The target is the ribbon-helix-helix protein CopG domain-containing protein from Virgibacillus, or possibly one domain of it.

Target sequence: MEIKIRDVDPTIVKRIDQNAKDKGLSRNAYLKQQLESFAIINGVKNDRVWFEEVLRQVREVLESNYYRLEQLEKQHERVLFLLSLITNVDMEDVHAFLGRQ

Starting minibinder: SARQDLQDIINLAEAALKDKRENGLTYKEIIAYLNEILAAAQTALSNLINKGDPSEQDYVAMKDFADIIDVVKAKIEINKARLAAQ

This is the structural model for those sequences.
Amino acid sequence: MEIKIRDVDPTIVKRIDQNAKDKGLSRNAYLKQQLESFAIINGVKNDRVWFEEVLRQVREVLESNYYRLEQLEKQHERVLFLLSLITNVDMEDVHAFLGRQ
Amino acid sequence: SARQDLQDIINLAEAALKDKRENGLTYKEIIAYLNEILAAAQTALSNLINKGDPSEQDYVAMKDFADIIDVVKAKIEINKARLAAQ
Repeated sequence: MEIKIRDVDPTIVKRIDQNAKDKGLSRNAYLKQQLESFAIINGVKNDRVWFEEVLRQVREVLESNYYRLEQLEKQHERVLFLLSLITNVDMEDVHAFLGRQ
Repeated sequence: SARQDLQDIINLAEAALKDKRENGLTYKEIIAYLNEILAAAQTALSNLINKGDPSEQDYVAMKDFADIIDVVKAKIEINKARLAAQ
């Protein structure tokens, strides 16, 4: 479906073209994006949905970073624990060592 | 990745512990396992150093591998001393 808009001020068209260029979009692609935003999201409701999405994304990043650091710490602790078990000295050996003092 | 390298080290250590529990290990065999773990940790640290543009998680992992290297080296020297005392 095609939308035709007449009598648009040339200065406004030039600004639209510059805004499209700044986003790496054609005039048509930029206008289509703006119309979709206008038709789907408007007013205070749109601002709330946007904030909720941004907060959700920030939380996901923070939780992902926390989870990765927690897993590194658990793995590091496990290595140290296993190394202590591999090299653990028998109580007989400890007793013999102390007896030489 | 650093997490995979840590898991590989865990797997090596678990294999060594299983062998110790099932068959026993001489001090020479313990040192051989420790040298294998040392090489894996040194390679993991080298990979992080050579990566370029390290993240905060990469710096944490570097510290963890350096700590593992230090602990393993100390345990190698302890077991060399035990072997020499036989």

All structures and effects described here are computed predictions, and none has been measured.

## Variant 1: A2->V + L17->S

In the binder's first helix, A2 grazes target L72 and L17 rests against target L85. With both replaced, predicted affinity decreases sharply, and the model cannot place the binder reliably. Losing a hydrophobic contact to a small, polar serine is a plausible cause, though the two mutations cannot be separated.

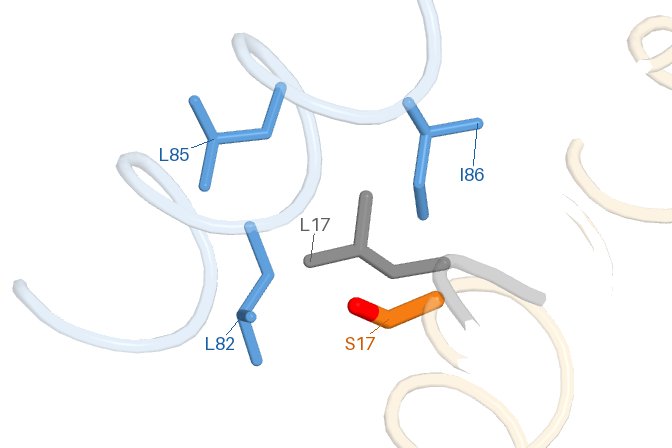
L17->S overlaid on the earlier pose near target L82, L85 and I86, with the old side chain gray, the new one orange and target residues blue. Only one of the repeated predictions is pictured each time, with dashes for its possible hydrogen bonds; only those that persist from model to model count as bonds in the text.

## Variant 2: V60->L + V71->Y

These valines in the binder's third helix touch target L69 and L80, respectively. The pair of mutations ranks worse, and the binding arrangement becomes uncertain. Both side chains grow, so either may crowd the interface.

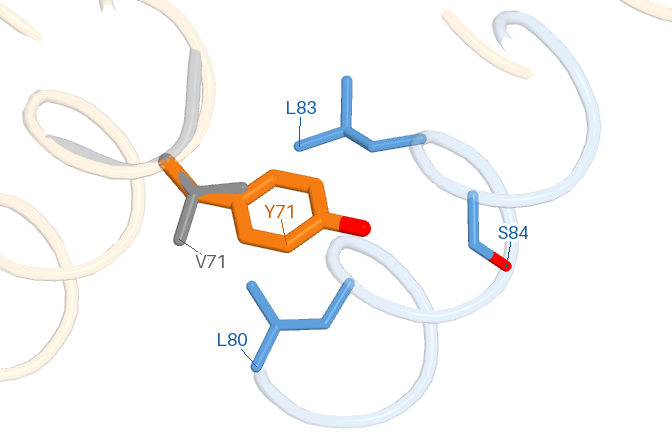
V71->Y overlaid on the earlier pose, beside target L80, L83 and S84.

## Variant 3: I9->G

Binder I9, in the first helix, lies against target V79. Glycine here is computed to be very unfavorable, with no dependable complex. It removes the hydrophobic side chain and tends to destabilize helices, and both effects could contribute.

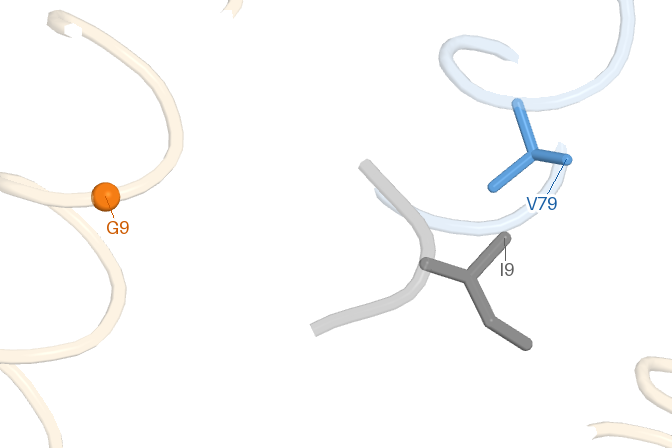
I9->G overlaid on the earlier pose, next to target V79.

## Variant 4: E14->M

E14, on the binder's first helix, forms a salt bridge with target R78 and touches L82. Predicted affinity increases, making this the running best.

M14 gives up the salt bridge but keeps L82 and reaches target F97. Binder L17 adds contacts with target I86, V94 and F97, while binder K75 loses its hydrogen bond to T87. The extra nonpolar contact seems to outweigh the lost polar interactions.

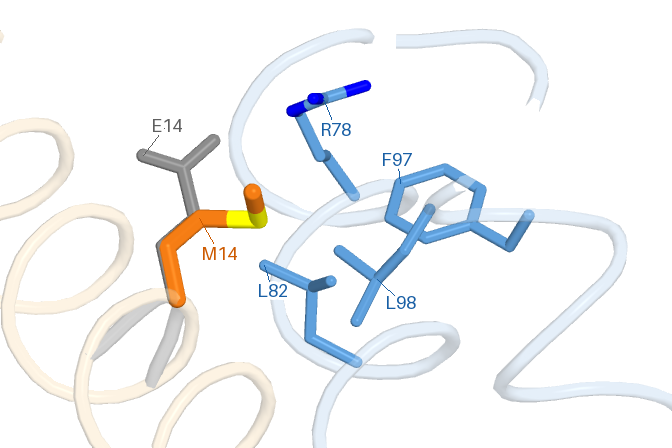
E14->M in the new pose, with target R78, L82, F97 and L98.

## Variant 5: I10->R + A16->S

In the first helix, binder I10 nestles among target Q75, R78 and V79, and A16 meets I86. The predicted effect is strongly negative, leaving no trustworthy placement. Arginine would bring positive charge near target R78, and serine a hydroxyl near hydrophobic I86. Either could be responsible.

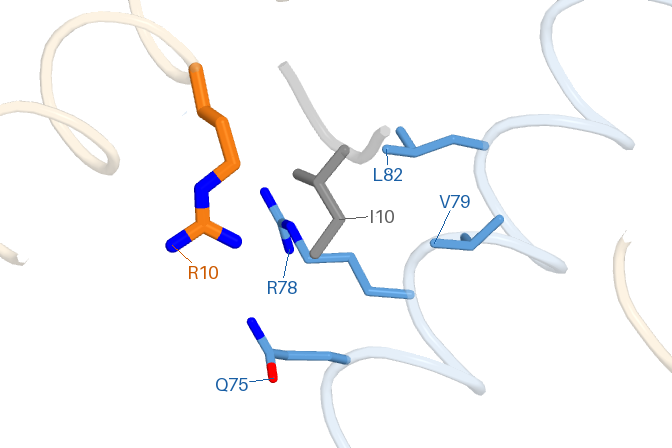
I10->R overlaid on the earlier pose, among target Q75, R78, V79 and L82.

## Variant 6: K75->F

K75, in the binder's third helix, lies along target L83 and T87. The calculation heavily disfavors phenylalanine here.

F75 keeps both contacts and adds target V89. Elsewhere, contacts come and go: binder M14 loses target F97, L17 loses V94, and R3 loses its backbone hydrogen bond to Q75. A rigid ring may fit awkwardly, but the contacts alone do not explain so large a drop.

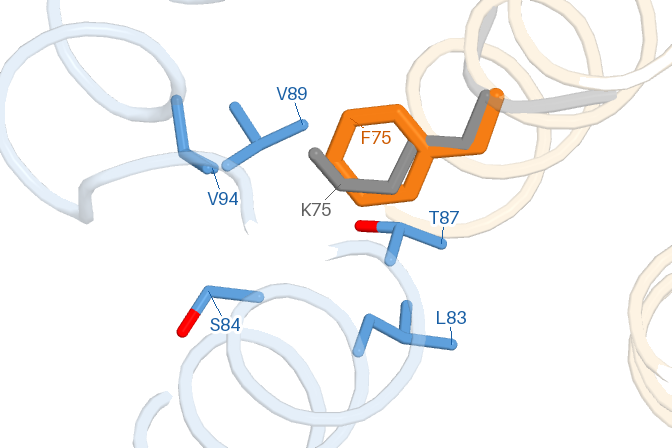
K75->F in the new pose, with target L83, S84, T87, V89 and V94.

## Variant 7: L34->P

From the binder's middle helix, L34 contacts target T87. The variant ranks far worse, and its docking is unresolved. Proline lacks the backbone NH needed for helical hydrogen bonding, so it probably distorts the binder itself.

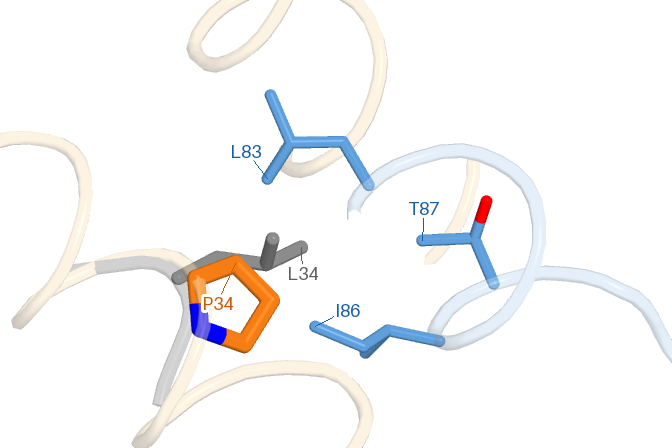
L34->P overlaid on the earlier pose, near target L83, I86 and T87.

## Variant 8: I68->F

Binder I68, in the third helix, sits against target H76 and V79. Predicted affinity decreases steeply, and the model finds no convincing complex. Phenylalanine is also hydrophobic, so the likely trouble is its bulk and shape.

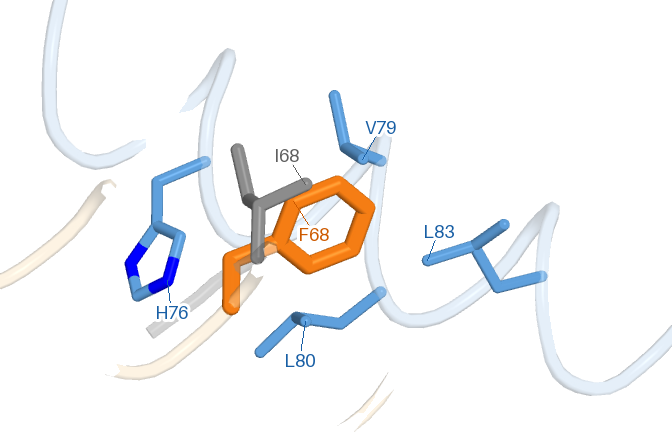
I68->F overlaid on the earlier pose, facing target H76, V79, L80 and L83.

## Variant 9: K75->M

Binder K75 again starts out against target L83 and T87. Methionine is favored by the calculation and joins E14->M in the running best.

M75 retains those neighbors and extends to target V89 and V94. Binder I30 now touches target T87, K20 hydrogen-bonds to N88, and D67 pairs with R100, although M14 and L17 lose F97 and L17 loses V94. Given the phenylalanine result, this hydrophobic patch appears to suit a side chain that is flexible as well as nonpolar.

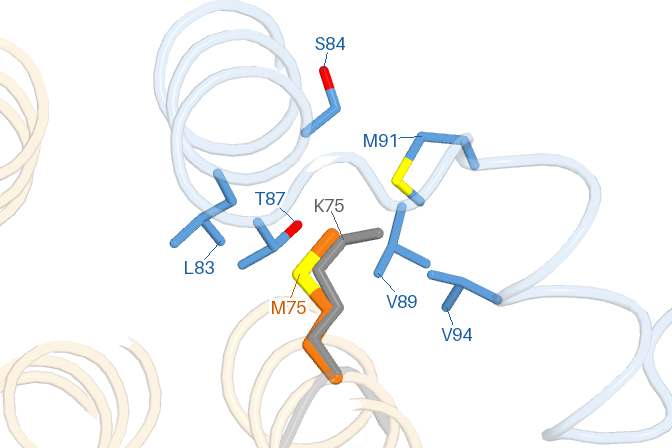
K75->M in the new pose, with target L83, S84, T87, V89, M91 and V94.

## Variant 10: E77->K

In the running best, E77 of the third helix leans on target F97. Reversing its charge has a large negative predicted effect.

K77 makes no lasting target contact, and binder K63 ends up near the similarly charged target R100. Binder D67 and V71 gain target L98, but I30 and Q57 lose contacts. Added positive charge may be unwelcome near the target's arginine-bearing tail.

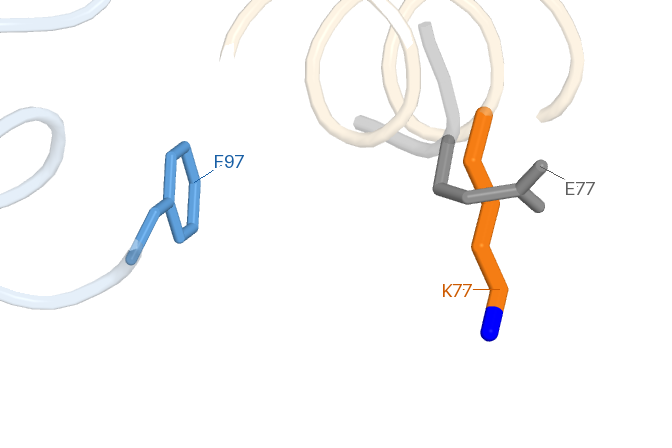
E77->K beside target F97.

## Variant 11: I9->T

Binder I9 covers target V79. With threonine in its place, the design ranks much worse and cannot be positioned with confidence. Threonine is branched like isoleucine, but smaller and polar. Together with the glycine result, this suggests that V79 needs a substantial hydrophobic partner.

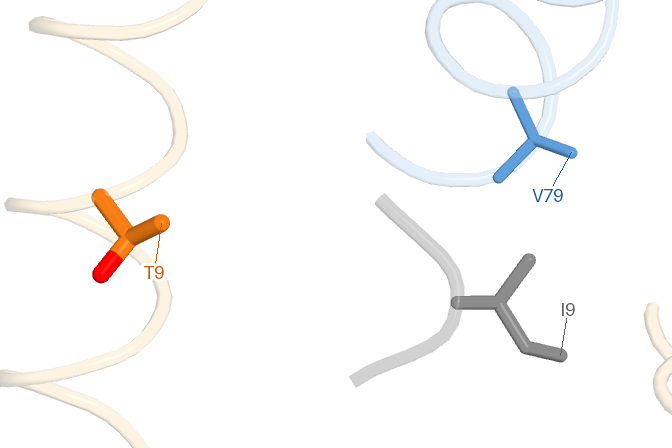
I9->T overlaid on the earlier pose, next to target V79.

## Variant 12: I30->F

I30, on the binder's middle helix, touches target T87. The mutation is computed to be highly unfavorable, and no reliable binding mode emerges. The ring may be too large, either for the interface or for the space between the binder's helices.

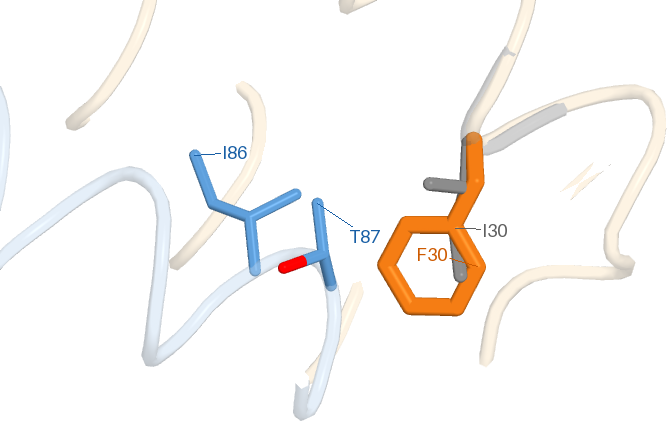
I30->F overlaid on the earlier pose, near target I86 and T87.

## Variant 13: D67->T

D67, in the binder's third helix, touches and hydrogen-bonds to target H76 and forms a salt bridge with R100. Predicted affinity decreases substantially.

T67 still touches H76 but makes neither polar interaction. Binder D70 also loses its salt bridge to target R100, and R3 its backbone hydrogen bond to Q75. Any of these losses could contribute.

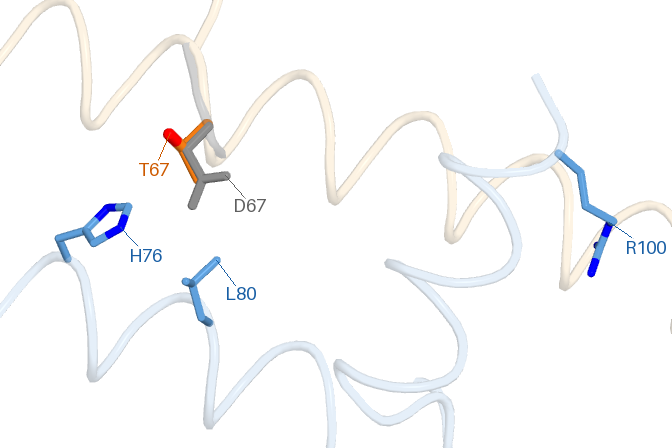
D67->T with target H76, L80 and R100.

## Variant 14: D67->N

The same binder aspartate, linked to target H76 and R100, now becomes its neutral amide counterpart. Predicted affinity is essentially unchanged, and the running best keeps D67.

N67 loses the salt bridge but preserves the hydrogen bond to H76. Since threonine loses both, the hydrogen bond seems to matter more than the charge here.

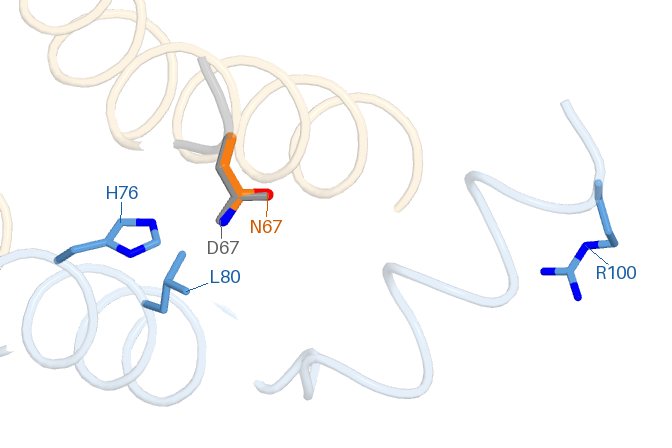
D67->N with target H76, L80 and R100.

## Variant 15: M14->I + D64->Y

Binder M14 contacts target L82, while D64, in the third helix, touches and hydrogen-bonds to H76. The predicted effect is positive, and both mutations enter the running best.

I14 only brushes target R78 and L82. Y64 gives up the hydrogen bond but spreads across target L72, E73 and H76. That broader contact, along with removing a negative charge near E73, could explain the gain, though neither mutation is tested alone.

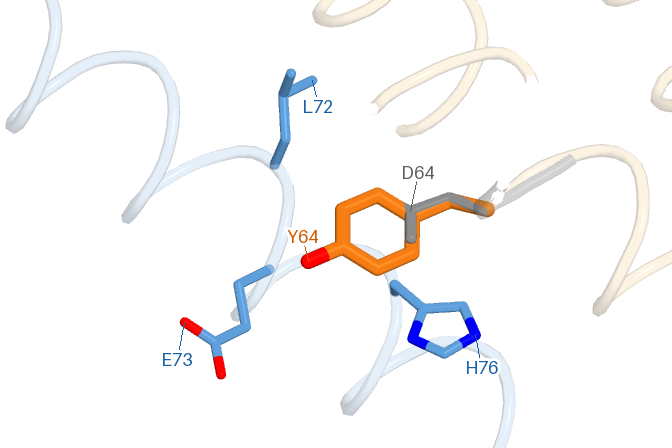
D64->Y with target L72, E73 and H76.

## Variant 16: K20->Y + A74->K

Binder K20, in the first helix, touches target I86 and hydrogen-bonds to N88 and the backbone of L85 and I86. A74, in the third, meets target F97 and L98. The calculation strongly disfavors the combination.

Y20 just skims L85 and I86 without those hydrogen bonds, K74 keeps only F97, and binder D67 loses its hydrogen bond to H76. Lysine at 20 probably caps the end of the target helix, but a new charge at 74 beside hydrophobic residues may also hurt.

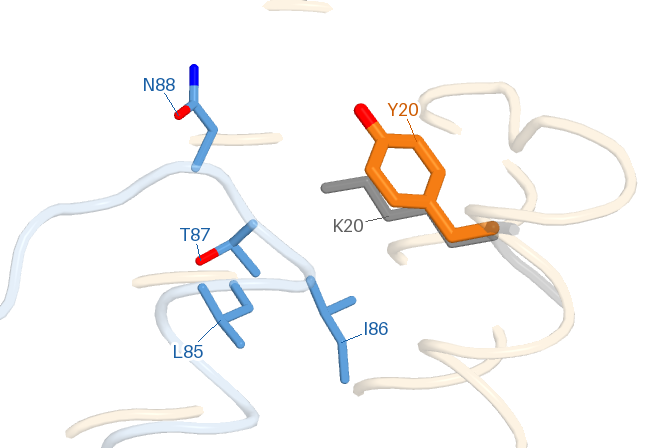
K20->Y with target L85, I86, T87 and N88.

## What the predictions favor

The best design overall is variant 15, carrying E14->I + D64->Y + K75->M. It ranks far better than the start, with a confidently modelled interface.

Final sequence: SARQDLQDIINLAIAALKDKRENGLTYKEIIAYLNEILAAAQTALSNLINKGDPSEQDYVAMKYFADIIDVVKAMIEINKARLAAQ

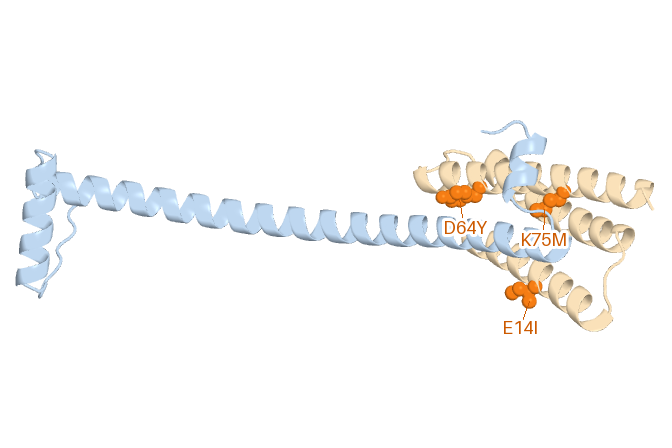
The final complex, with the target pale blue, the binder pale orange and side chains that differ from the start as orange spheres.

The predictions favor aliphatic side chains along the target's helix: binder I9, I10 and I68 around V79, A16 and L17 at I86, and I30 and L34 at T87. Flexible methionine at binder 75 suits target L83, V89 and V94. Both improved designs that change position 14 make it nonpolar, and tyrosine at 64 is accommodated beside target L72, E73 and H76.

Polar groups appear useful at specific spots: aspartate or asparagine at binder 67 to hydrogen-bond with target H76, and probably lysine at 20 for the end of the target helix.

The calculations argue against phenylalanine at binder 30, 68 or 75, small or polar residues at 9, proline in the middle helix, and lysine in place of E77.